# Side chains at an antibody interface with a DUF2294 protein

The target is a DUF2294 domain-containing protein from Oscillatoriales.

Target sequence: MATLTIQDALTARIKTLYQQQFNHQIHQIIYHSFGNNLIILIENVTTKPEQLLVQFEVQELTREVRTIFDHLIQPQIKLLIEETISTTIIDFLYDTSIQTGRTGIIAIFEPILKESSNNSENINNASAYF

Starting antibody Fv, numbered sequentially along each chain: VH: EVQLQQSGAELVKPGASVKLSCTASGFTLTVFFIHWVKQRPEQGLEWIGRILALQDFIKYDPKFQGKATITADTSSNTAYLQLSSLTSEDTAVYYCARIIAKPYWGQGTTLTVSS VL: DIVLTQSQKFMSTSVGDRVSVTCKASQNLDDELAWYQQKPGQSPKALIYSAKFRYSGVPDRFTGSGSGTDFTLTISNVQSEDLAEYFCQQEQSMTTTFGGGTKLEIK

Structure prediction before any mutation:
């Protein structure tokens, strides 16, 4: 059988979330891991209503709209990451550049160290998940 | 640890109204959609609507517009489903659910509408 | 509105068999479909998300497949505890919908 990665599962769930919440397709999500940290870059997050607001140069309204959208979606993305990786996030940094259409996430995880495996494995590296 | 605890069974008369509750524990409902779903015997699951309490962001299936009123009280971490002008067609089990990530469903509330 | 059709309302099988439950969507969902199991007297339990990914704790014998409009839940090596009703649920829109359900009986 084909092996599905945690990255594949998380990508599918984030794409579904954007489709549900904003009727908006996400095509590219980039992952980079090191230590207990995961960096996620979500490309092309600017929705069609937001693109229109940028065109009309109504910067303060555009910023307020994105702030509301991120407030809605951020806790849901955090839950998706925790469930998909099966690990608790202890710190979660999230911000969006509306002009470049990119959301950046830094997720910091609890170390996955069990008593029997903690002394024999280097599992504090988030690359073990991706 | 995440739980949705629903109110107990109701026996009500046609024409009355009823308010069902769904209390969240293990998470704050304010920033998550809470869904309401109806299930009648030999029927499938019918989506009623959902609420996001943070923005009073409520949506109903058109079939339940005017029948159902979804509200929430963030101070008690509780969502509500009110059903009005009850008929025998409203006799069902009603579930609340948080569907994002790992879905959590309440235990269901049985509503019986009988003279 | 998205309509989900499960054409078989009842299926009968035996322990050890392989059975497939189908779901057809009225529009392209890409992979945005979930599968649920409901045992008698219980709340629905999620099995599959995004067409093919198992939730944690779901046995490997449950496999989701398909995309677009045609989706399948396959249960390999059916067990007696798999006696349940199975529903598909679309994940694409905020006004979610469920299939009509397929009741699986174990002989």
């Amino acid at each position: 059988m084909a092996t599905l990665t945690i990255q594949d599962a998380l990508t599918a769930r984030i794409k579904t979330l954007y489709q549900q919440q904003f009727n908006h397709q996400i095509h590219q999500i980039i992952y980079h891991s090191f230590g207990n940290n995961l960096i996620i870059l979500i490309e092309n997050v600017t929705t069609k209503p937001e693109q229109l607001l940028v065109q009309f140069e109504v910067q303060e309204l555009t910023r307020e709209v994105r702030t509301i959208f991120d407030h809605l979606i951020q806790p849901q993305i955090k839950l998706l990451i925790e469930e998909t990786i099966s690990t608790t996030i202890i710190d979660f940094l999230y911000d969006t550049s509306i002009q470049t259409g990119r959301t950046g996430i830094i997720a910091i995880f609890e170390p996955i160290l069990k008593e029997s495996s903690n002394n024999s494995e280097n599992i504090n590296n988030a690359s073990a998940y991706f | 640890e995440v739980q949705l605890q629903q109110s107990g069974a109701e026996l009500v008369k046609p024409g009355a109204s009823v308010k069902l509750s769904c209390t969240a524990s293990g998470f704050t409902l304010t920033v998550f959609f809470i869904h309401w779903v109806k299930q009648r015997p030999e029927q499938g699951l019918e989506w009623i609507g959902r609420i996001l309490a943070l923005q009073d962001f409520i949506k109903y299936d058109p079939k339940f517009q005017g029948k159902a009123t979804i509200t929430a009280d963030t101070s008690s971490n509780t969502a509500y489903l009110q059903l009005s002008s009850l008929t025998s067609e409203d006799t069902a089990v009603y579930y609340c659910a948080r569907i994002i990530a790992k879905p959590y469903w309440g235990q269901g509330t049985t509503l019986t509408v009988s003279s | 509105d998205i309509v989900l059709t499960q054409s078989q309302k009842f299926m009968s099988t035996s322990v050890g068999d392989r059975v497939s439950v189908t779901c057809k969507a009225s529009q392209n969902l890409d992979d945005e479909l979930a599968w649920y199991q409901q045992k008698p007297g219980q709340s629905p339990k999620a099995l599959i998300y995004s067409a093919k990914f198992r939730y944690s704790g779901v046995p490997d014998r449950f496999t989701g497949s398909g995309s677009g409009t045609d989706f399948t839940l396959t249960i390999s090596n059916v067990q007696s505890e798999d006696l349940a009703e199975y529903f598909c649920q679309q994940e694409q829109s905020m006004t979610t919908t469920f299939g009509g359900g397929t009741k699986l009986e174990i002989k």

The structures and binding effects described here may be plausible, but all are computed predictions and none is a measurement.

## The light-chain framework and the heavy-chain loops

Trial 1 makes the light-chain substitution Y49→N, and the result is a large predicted loss. In the starting design, this framework tyrosine lies against target A9 and R13. The variant has no reliably modelled complex, so its contacts are unknown. Asparagine is short and polar, and probably cannot replace the broad surface that a ring offers to an arginine side chain. The starting design remains the running best.

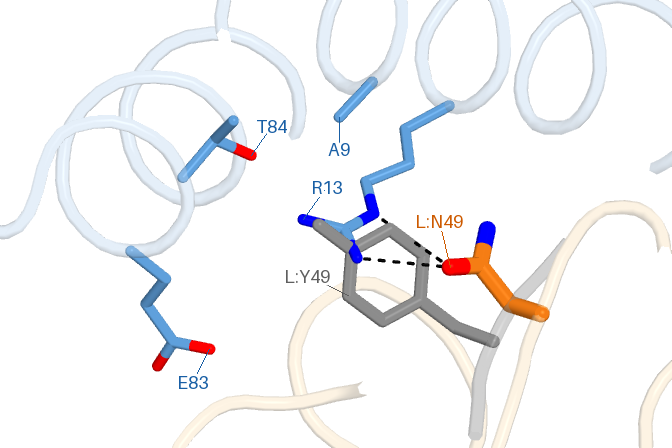
Light-chain Y49→N is shown near target A9, R13, E83 and T84, with the old side chain in gray, the new one in orange and target residues in blue. Dashes in these pictures mark polar contacts in a single prediction; the discussion ignores those that don't recur across predictions.

Trial 2 introduces heavy-chain Q55→Y in CDR-H2, and predicted affinity is higher. The glutamine only grazes target I68, whereas the tyrosine packs against I68 and H71 and forms a hydrogen bond with H71. A ring with a polar tip plausibly suits a patch where an aliphatic side chain adjoins a histidine. This variant becomes the running best.

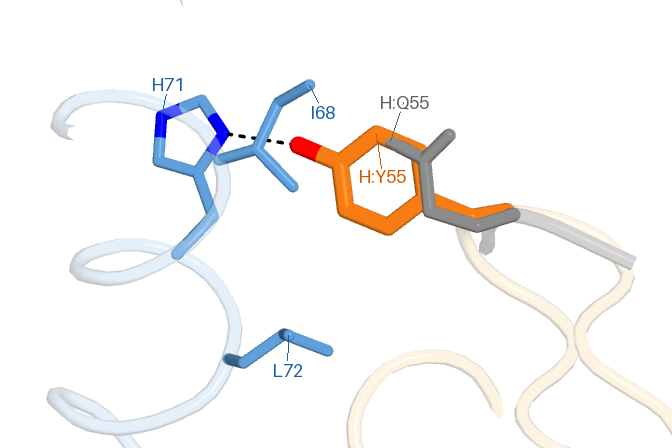
Heavy-chain Q55→Y is shown with target I68, H71 and L72.

With heavy-chain R98→G in CDR-H3, trial 3 is much less likely to bind, by the model. The arginine makes only slight contact with target L79, too little to explain the result, and the variant cannot be placed with confidence. Glycine removes the side chain and frees the backbone, so it may unsettle the base of the loop. The arginine stays.

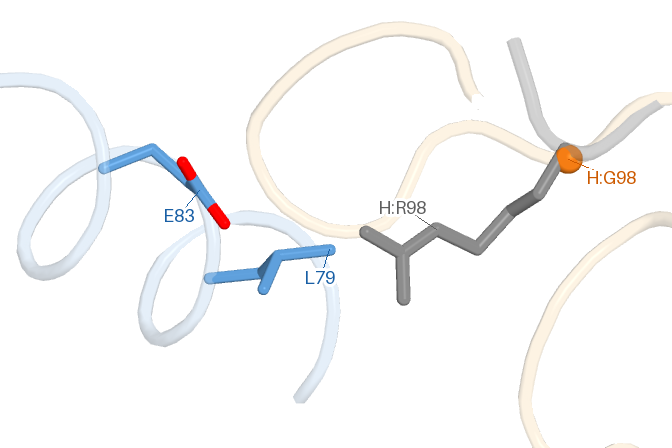
Heavy-chain R98→G, laid onto the earlier design's pose, is shown beside target L79 and E83.

Trial 4 combines heavy-chain Y55→L with light-chain F53→Y and Y55→K, a set predicted to be severely damaging. In the running best, heavy-chain Y55 engages target I68 and H71. In CDR-L2, light-chain F53 covers target L4, D8 and A9, while light-chain Y55 brushes target R13. No dependable pose emerges for the variant. Leucine cannot make the tyrosine's hydrogen bond, and lysine could repel R13, but the blame cannot be divided. None of these substitutions is kept.

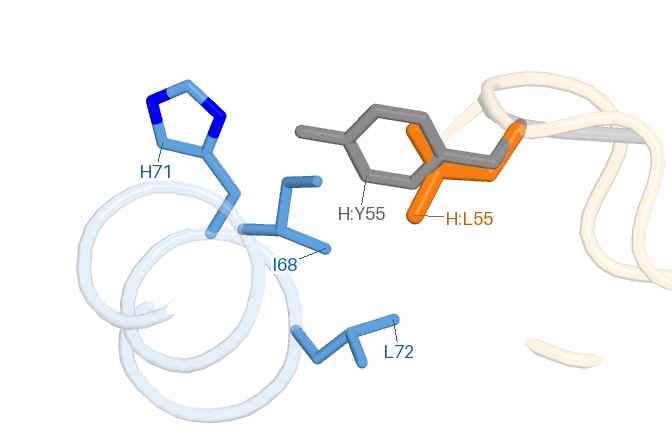
Heavy-chain Y55→L, laid onto the earlier design's pose, is shown with target I68, H71 and L72.

## Around the target helix from A9 to Q20

In trial 5, light-chain S93→A in CDR-L3 brings a large predicted loss. The serine hardly reaches target Q20, and the alanine variant has no trustworthy pose, so the contacts do not explain why removing a hydroxyl matters so much. Serine is retained.

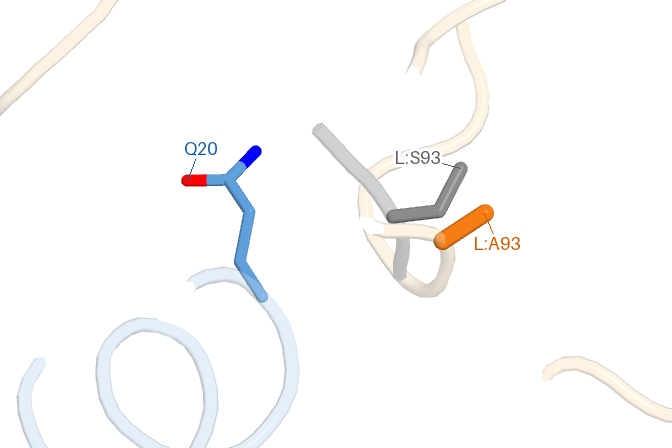
Light-chain S93→A is shown next to target Q20.

Trial 6 pairs light-chain Y49→M with light-chain S93→G, and predicted affinity is far lower. The tyrosine rests on target R13 and the serine sits at the edge of target Q20, but the variant's position is uncertain. Both sites have already proved sensitive on their own, so either substitution could be responsible. The pair is discarded.

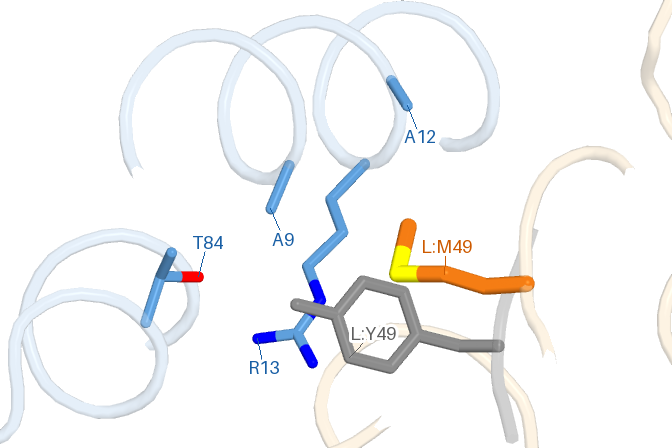
Light-chain Y49→M is shown with target A9, A12, R13 and T84.

Heavy-chain L52→M, heavy-chain I100→V and light-chain S50→D make up trial 7, which is much less likely to bind, by the model. Beforehand, heavy-chain L52 meets target L72, heavy-chain I100 meets target Q76 and L80, and light-chain S50 lies loosely beside target A12, R13 and T16. Afterward there is no reliable complex to inspect. Altered hydrophobic fit or a partly buried charge could be the cause, though neither is tested alone. The running best is unchanged.

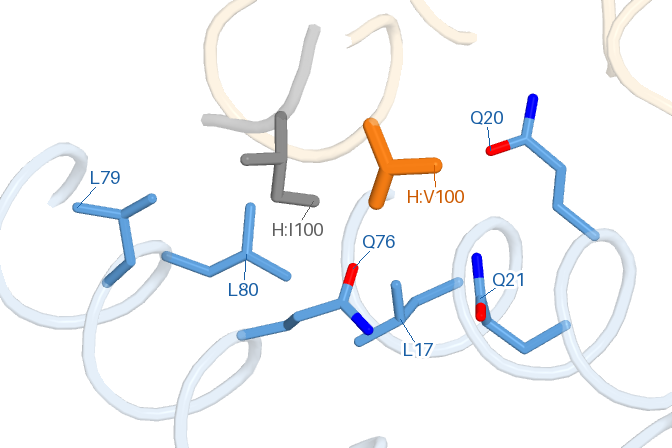
Heavy-chain I100→V is shown among target L17, Q20, Q21, Q76, L79 and L80.

Trial 8 makes light-chain Q92→E in CDR-L3, which is predicted to be highly damaging. The glutamine only skims target Q19 and Q20, and the glutamate variant yields no convincing pose. Because the side chains are nearly the same shape, the likely difficulty is the negative charge, which these neutral target residues cannot balance. The substitution is dropped.

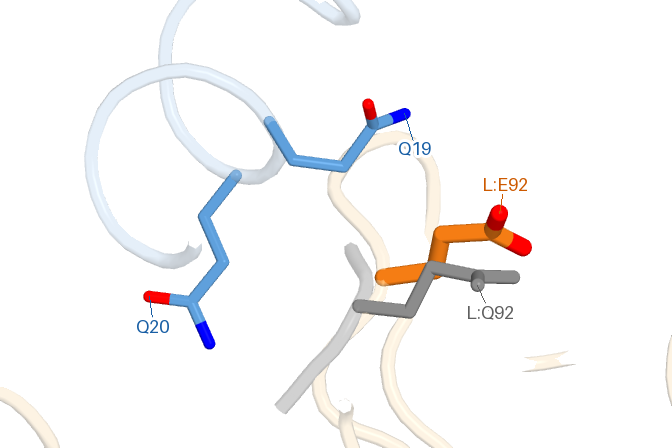
Light-chain Q92→E is shown beside target Q19 and Q20.

## CDR-H1, CDR-H2 and the region around CDR-L2

In trial 9, heavy-chain F32→W in CDR-H1 is predicted to be tolerated, with little net change. Tryptophan packs against target P75, Q76 and L79, just as phenylalanine does. Elsewhere, heavy-chain Y55 loses its packing and hydrogen bond with target H71, and heavy-chain F57 leaves target L72. The site seems to have room for a larger ring, perhaps at some cost to the neighbouring loop. The running best keeps phenylalanine.

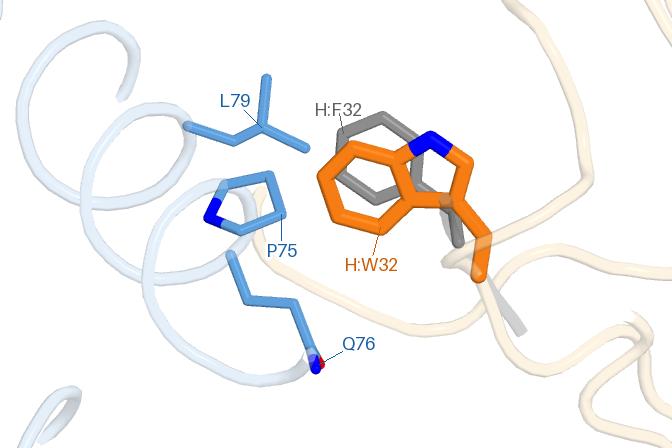
Heavy-chain F32→W is shown against target P75, Q76 and L79.

Trial 10 joins heavy-chain F57→I to light-chain S50→A, and predicted affinity is about the same. The phenylalanine's contact with target L72 disappears, and isoleucine finds no stable replacement. Alanine keeps only a faint touch on target A12, where serine also approaches R13 and T16. These contacts appear dispensable in this design, although opposing effects could cancel. Neither substitution is carried forward.

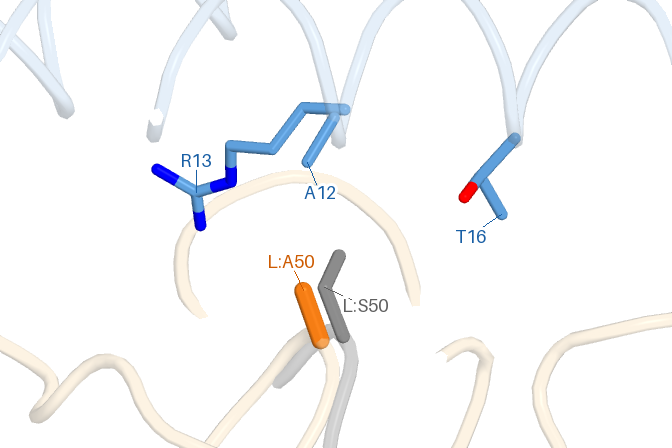
Light-chain S50→A is shown with target A12, R13 and T16.

Light-chain Y49→I, in trial 11, gives a large predicted loss. The tyrosine's packing against target R13 gives way to a complex that cannot be modelled confidently. Asparagine and isoleucine have now each been tried alone here, with similar results despite their different polarity. This suggests that the site needs tyrosine's flat ring, its hydroxyl or both, and the tyrosine stays.

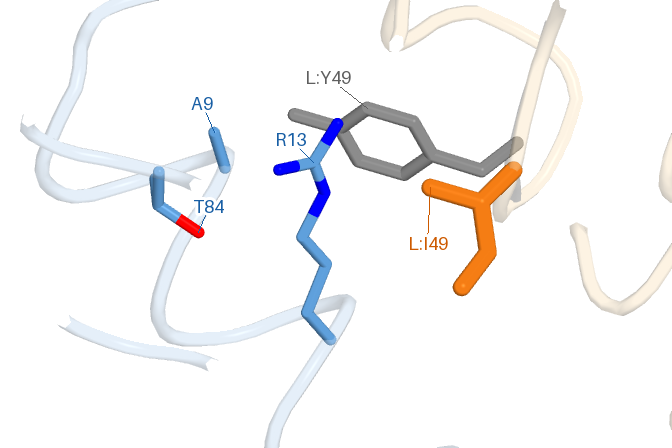
Light-chain Y49→I is shown near target A9, R13 and T84.

## CDR-H3 and the surrounding loops

Trial 12 combines heavy-chain A101→V with light-chain Q92→F, and the design is much more likely to bind, by the model. In CDR-H3, valine keeps alanine's packing against target L79, L80 and E83 but loses the backbone hydrogen bond to target R13. The phenylalanine turns a marginal contact into packing against target Q19, with a backbone hydrogen bond to the same residue.

The surroundings shift too. Light-chain E32 and S50 gain hydrogen bonds to target T16, and light-chain F53 reaches target A12. Meanwhile, heavy-chain I100 leaves target L80, and light-chain E91 loses its backbone hydrogen bond to target Q20. Added nonpolar bulk may seat the antibody better, but neither substitution can be credited alone. Both enter the running best.

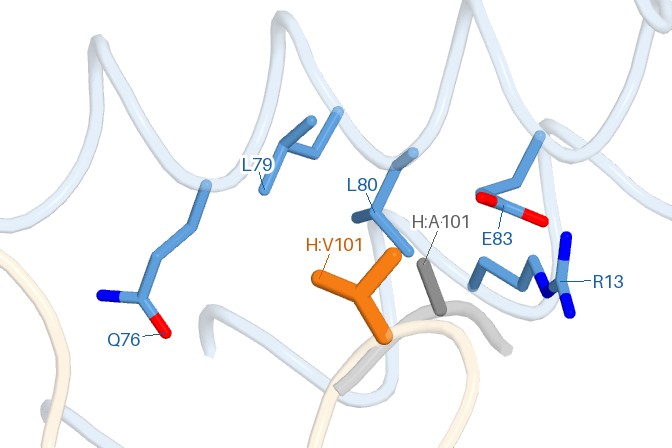
Heavy-chain A101→V is shown with target R13, Q76, L79, L80 and E83.

For trial 13, the substitutions are heavy-chain F33→M, Y55→I and F57→Y, and predicted affinity falls sharply. Heavy-chain F33 packs against target Q21 and L72, while methionine only grazes Q21. The new residues at heavy-chain 55 and 57 make no lasting contact, giving up target I68 and, for position 55, H71. Heavy-chain I100 gains target T16 and Q20, and heavy-chain V101 gains target Q76, apparently without compensating. The combined loss of aromatic packing is a plausible cause, and the set is rejected.

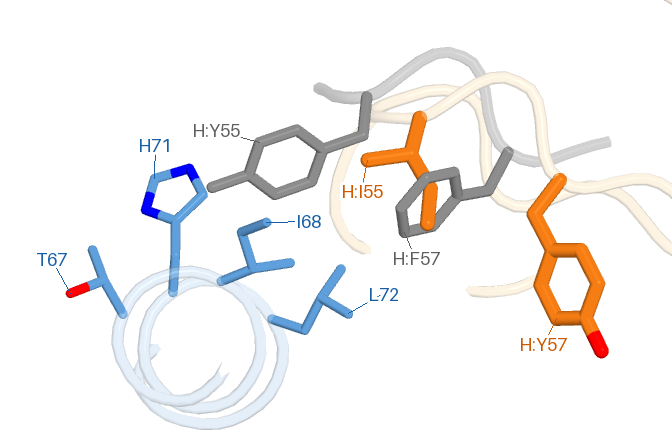
Heavy-chain Y55→I and F57→Y are shown with target T67, I68, H71 and L72.

Trial 14 brings together heavy-chain V31→T, heavy-chain P103→L and light-chain E32→F, for a predicted gain. In CDR-L1, phenylalanine gives up glutamate's hydrogen bond to target T16 but packs against both T16 and Q19. In CDR-H1, threonine loses valine's packing on target P75 and just touches target L72. Heavy-chain 103 makes no consistent target contact as either residue.

CDR-H3 also rearranges its contacts. Heavy-chain I99 gains target Q20, and heavy-chain I100 gains target Q76 and L80. Packing is lost between heavy-chain Y55 and target H71, heavy-chain V101 and target L79, and heavy-chain K102 and target E83. The new ring may help, as may a loop freed from proline's constraint, but their effects are not separated. All three substitutions join the running best.

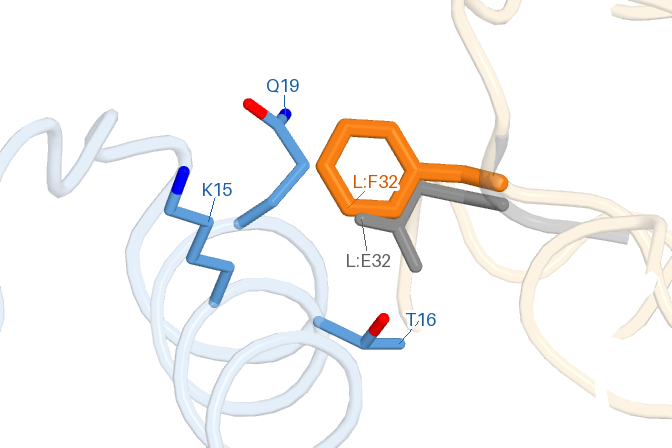
Light-chain E32→F is shown beside target K15, T16 and Q19.

## CDR-L3 beside target Q19, Q20 and Q21

Trial 15 makes light-chain S93→Y, with no clear predicted gain or loss. Like serine, tyrosine only brushes target Q20, although it also approaches target N23. Heavy-chain F32 gains target P75, while heavy-chain I99 and light-chain M94 stop packing on target Q20. Serine and tyrosine share a hydroxyl that alanine and glycine lack, but those smaller residues were tried in an earlier design, and the contacts establish no role for it. Serine stays.

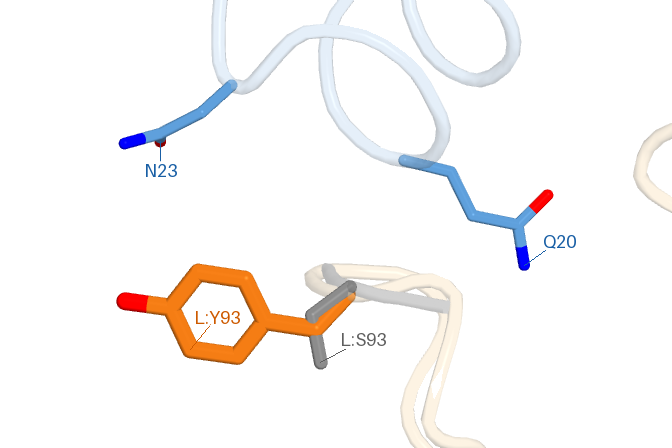
Light-chain S93→Y is shown with target Q20 and N23.

Light-chain M94→Y, in trial 16, leaves predicted affinity essentially level. The hydrogen bond between this residue's backbone and that of target Q20 survives, but methionine's packing against target Q20 and Q21 does not. Again, heavy-chain F32 gains target P75 and heavy-chain I99 loses target Q20. The backbone interaction may matter more here than the side chain. Methionine is retained.

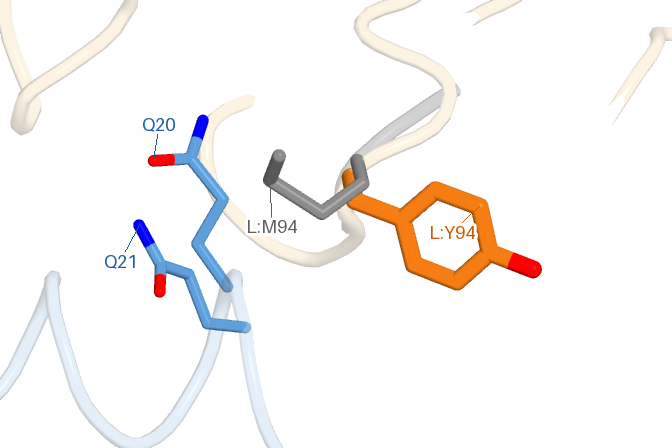
Light-chain M94→Y is shown next to target Q20 and Q21.

In trial 17, light-chain F92→Y is predicted to be tolerated, without a clear advantage. Tyrosine preserves both the packing and the backbone hydrogen bond with target Q19, and heavy-chain F32 and I99 shift as in the previous trial. Either ring seems to serve, with the hydroxyl adding little. The running best keeps phenylalanine.

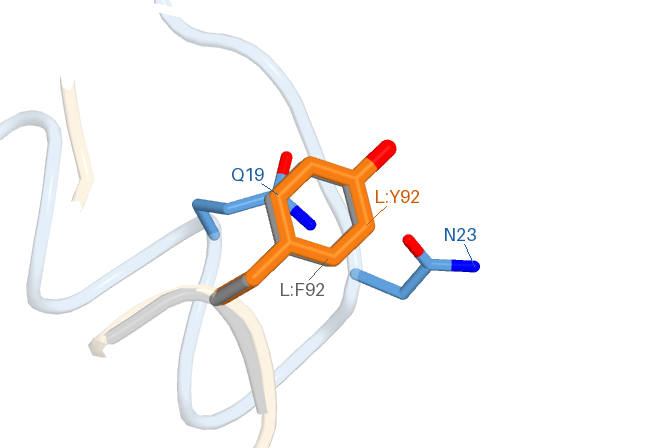
Light-chain F92→Y is shown with target Q19 and N23.

## The interface as a whole

The best design overall comes from trial 14. It carries heavy-chain V31→T, Q55→Y, A101→V and P103→L, together with light-chain E32→F and Q92→F. Its interface is modelled with confidence, and its predicted affinity is far higher than that of the starting design.

Final sequences: VH: EVQLQQSGAELVKPGASVKLSCTASGFTLTTFFIHWVKQRPEQGLEWIGRILALYDFIKYDPKFQGKATITADTSSNTAYLQLSSLTSEDTAVYYCARIIVKLYWGQGTTLTVSS VL: DIVLTQSQKFMSTSVGDRVSVTCKASQNLDDFLAWYQQKPGQSPKALIYSAKFRYSGVPDRFTGSGSGTDFTLTISNVQSEDLAEYFCQQEFSMTTTFGGGTKLEIK

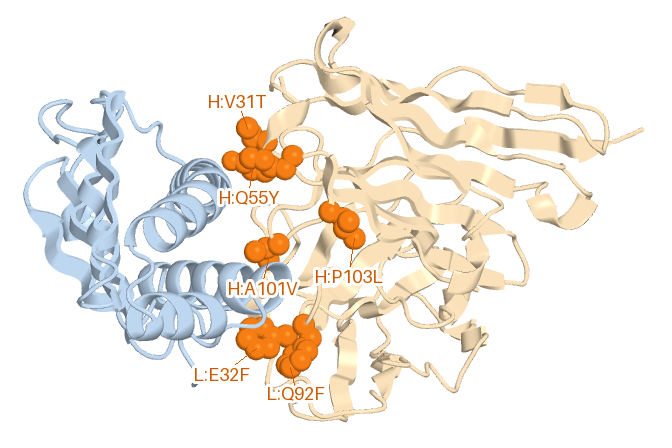
The whole final complex is shown with the target in pale blue, the binder in pale orange and the side chains that differ from the start as orange spheres.

Along the target helix from D8 to Q21, the predictions favor aromatic cover from the light chain. Light-chain Y49 has the clearest support, and in the final model it both packs against and hydrogen bonds to target R13. Light-chain F53 covers target L4, D8, A9 and A12, light-chain F32 covers target T16 and Q19, and phenylalanine or tyrosine at light-chain 92 meets target Q19. Hydrogen bonds run from light-chain S50 to target T16, and from the backbone of light-chain 92 and 94 to target Q19 and Q20.

From target I68 to E83, the predictions favor mostly hydrophobic heavy-chain residues: tyrosine at 55 against I68, leucine at 52 against L72, and phenylalanine or tryptophan at 32 against Q76 and L79. Heavy-chain I99, I100 and V101 together span both helices, and heavy-chain Y104 hydrogen bonds to target E83. Several of these roles rest on modelled contacts or grouped substitutions alone.

The predictions argue against nonaromatic replacements for light-chain Y49, glutamate at light-chain 92, and changing the heavy-chain rings at 33, 55 and 57 together. They also disfavor trimming heavy-chain R98 to glycine or light-chain S93 to alanine, even though those residues make so little contact with the target.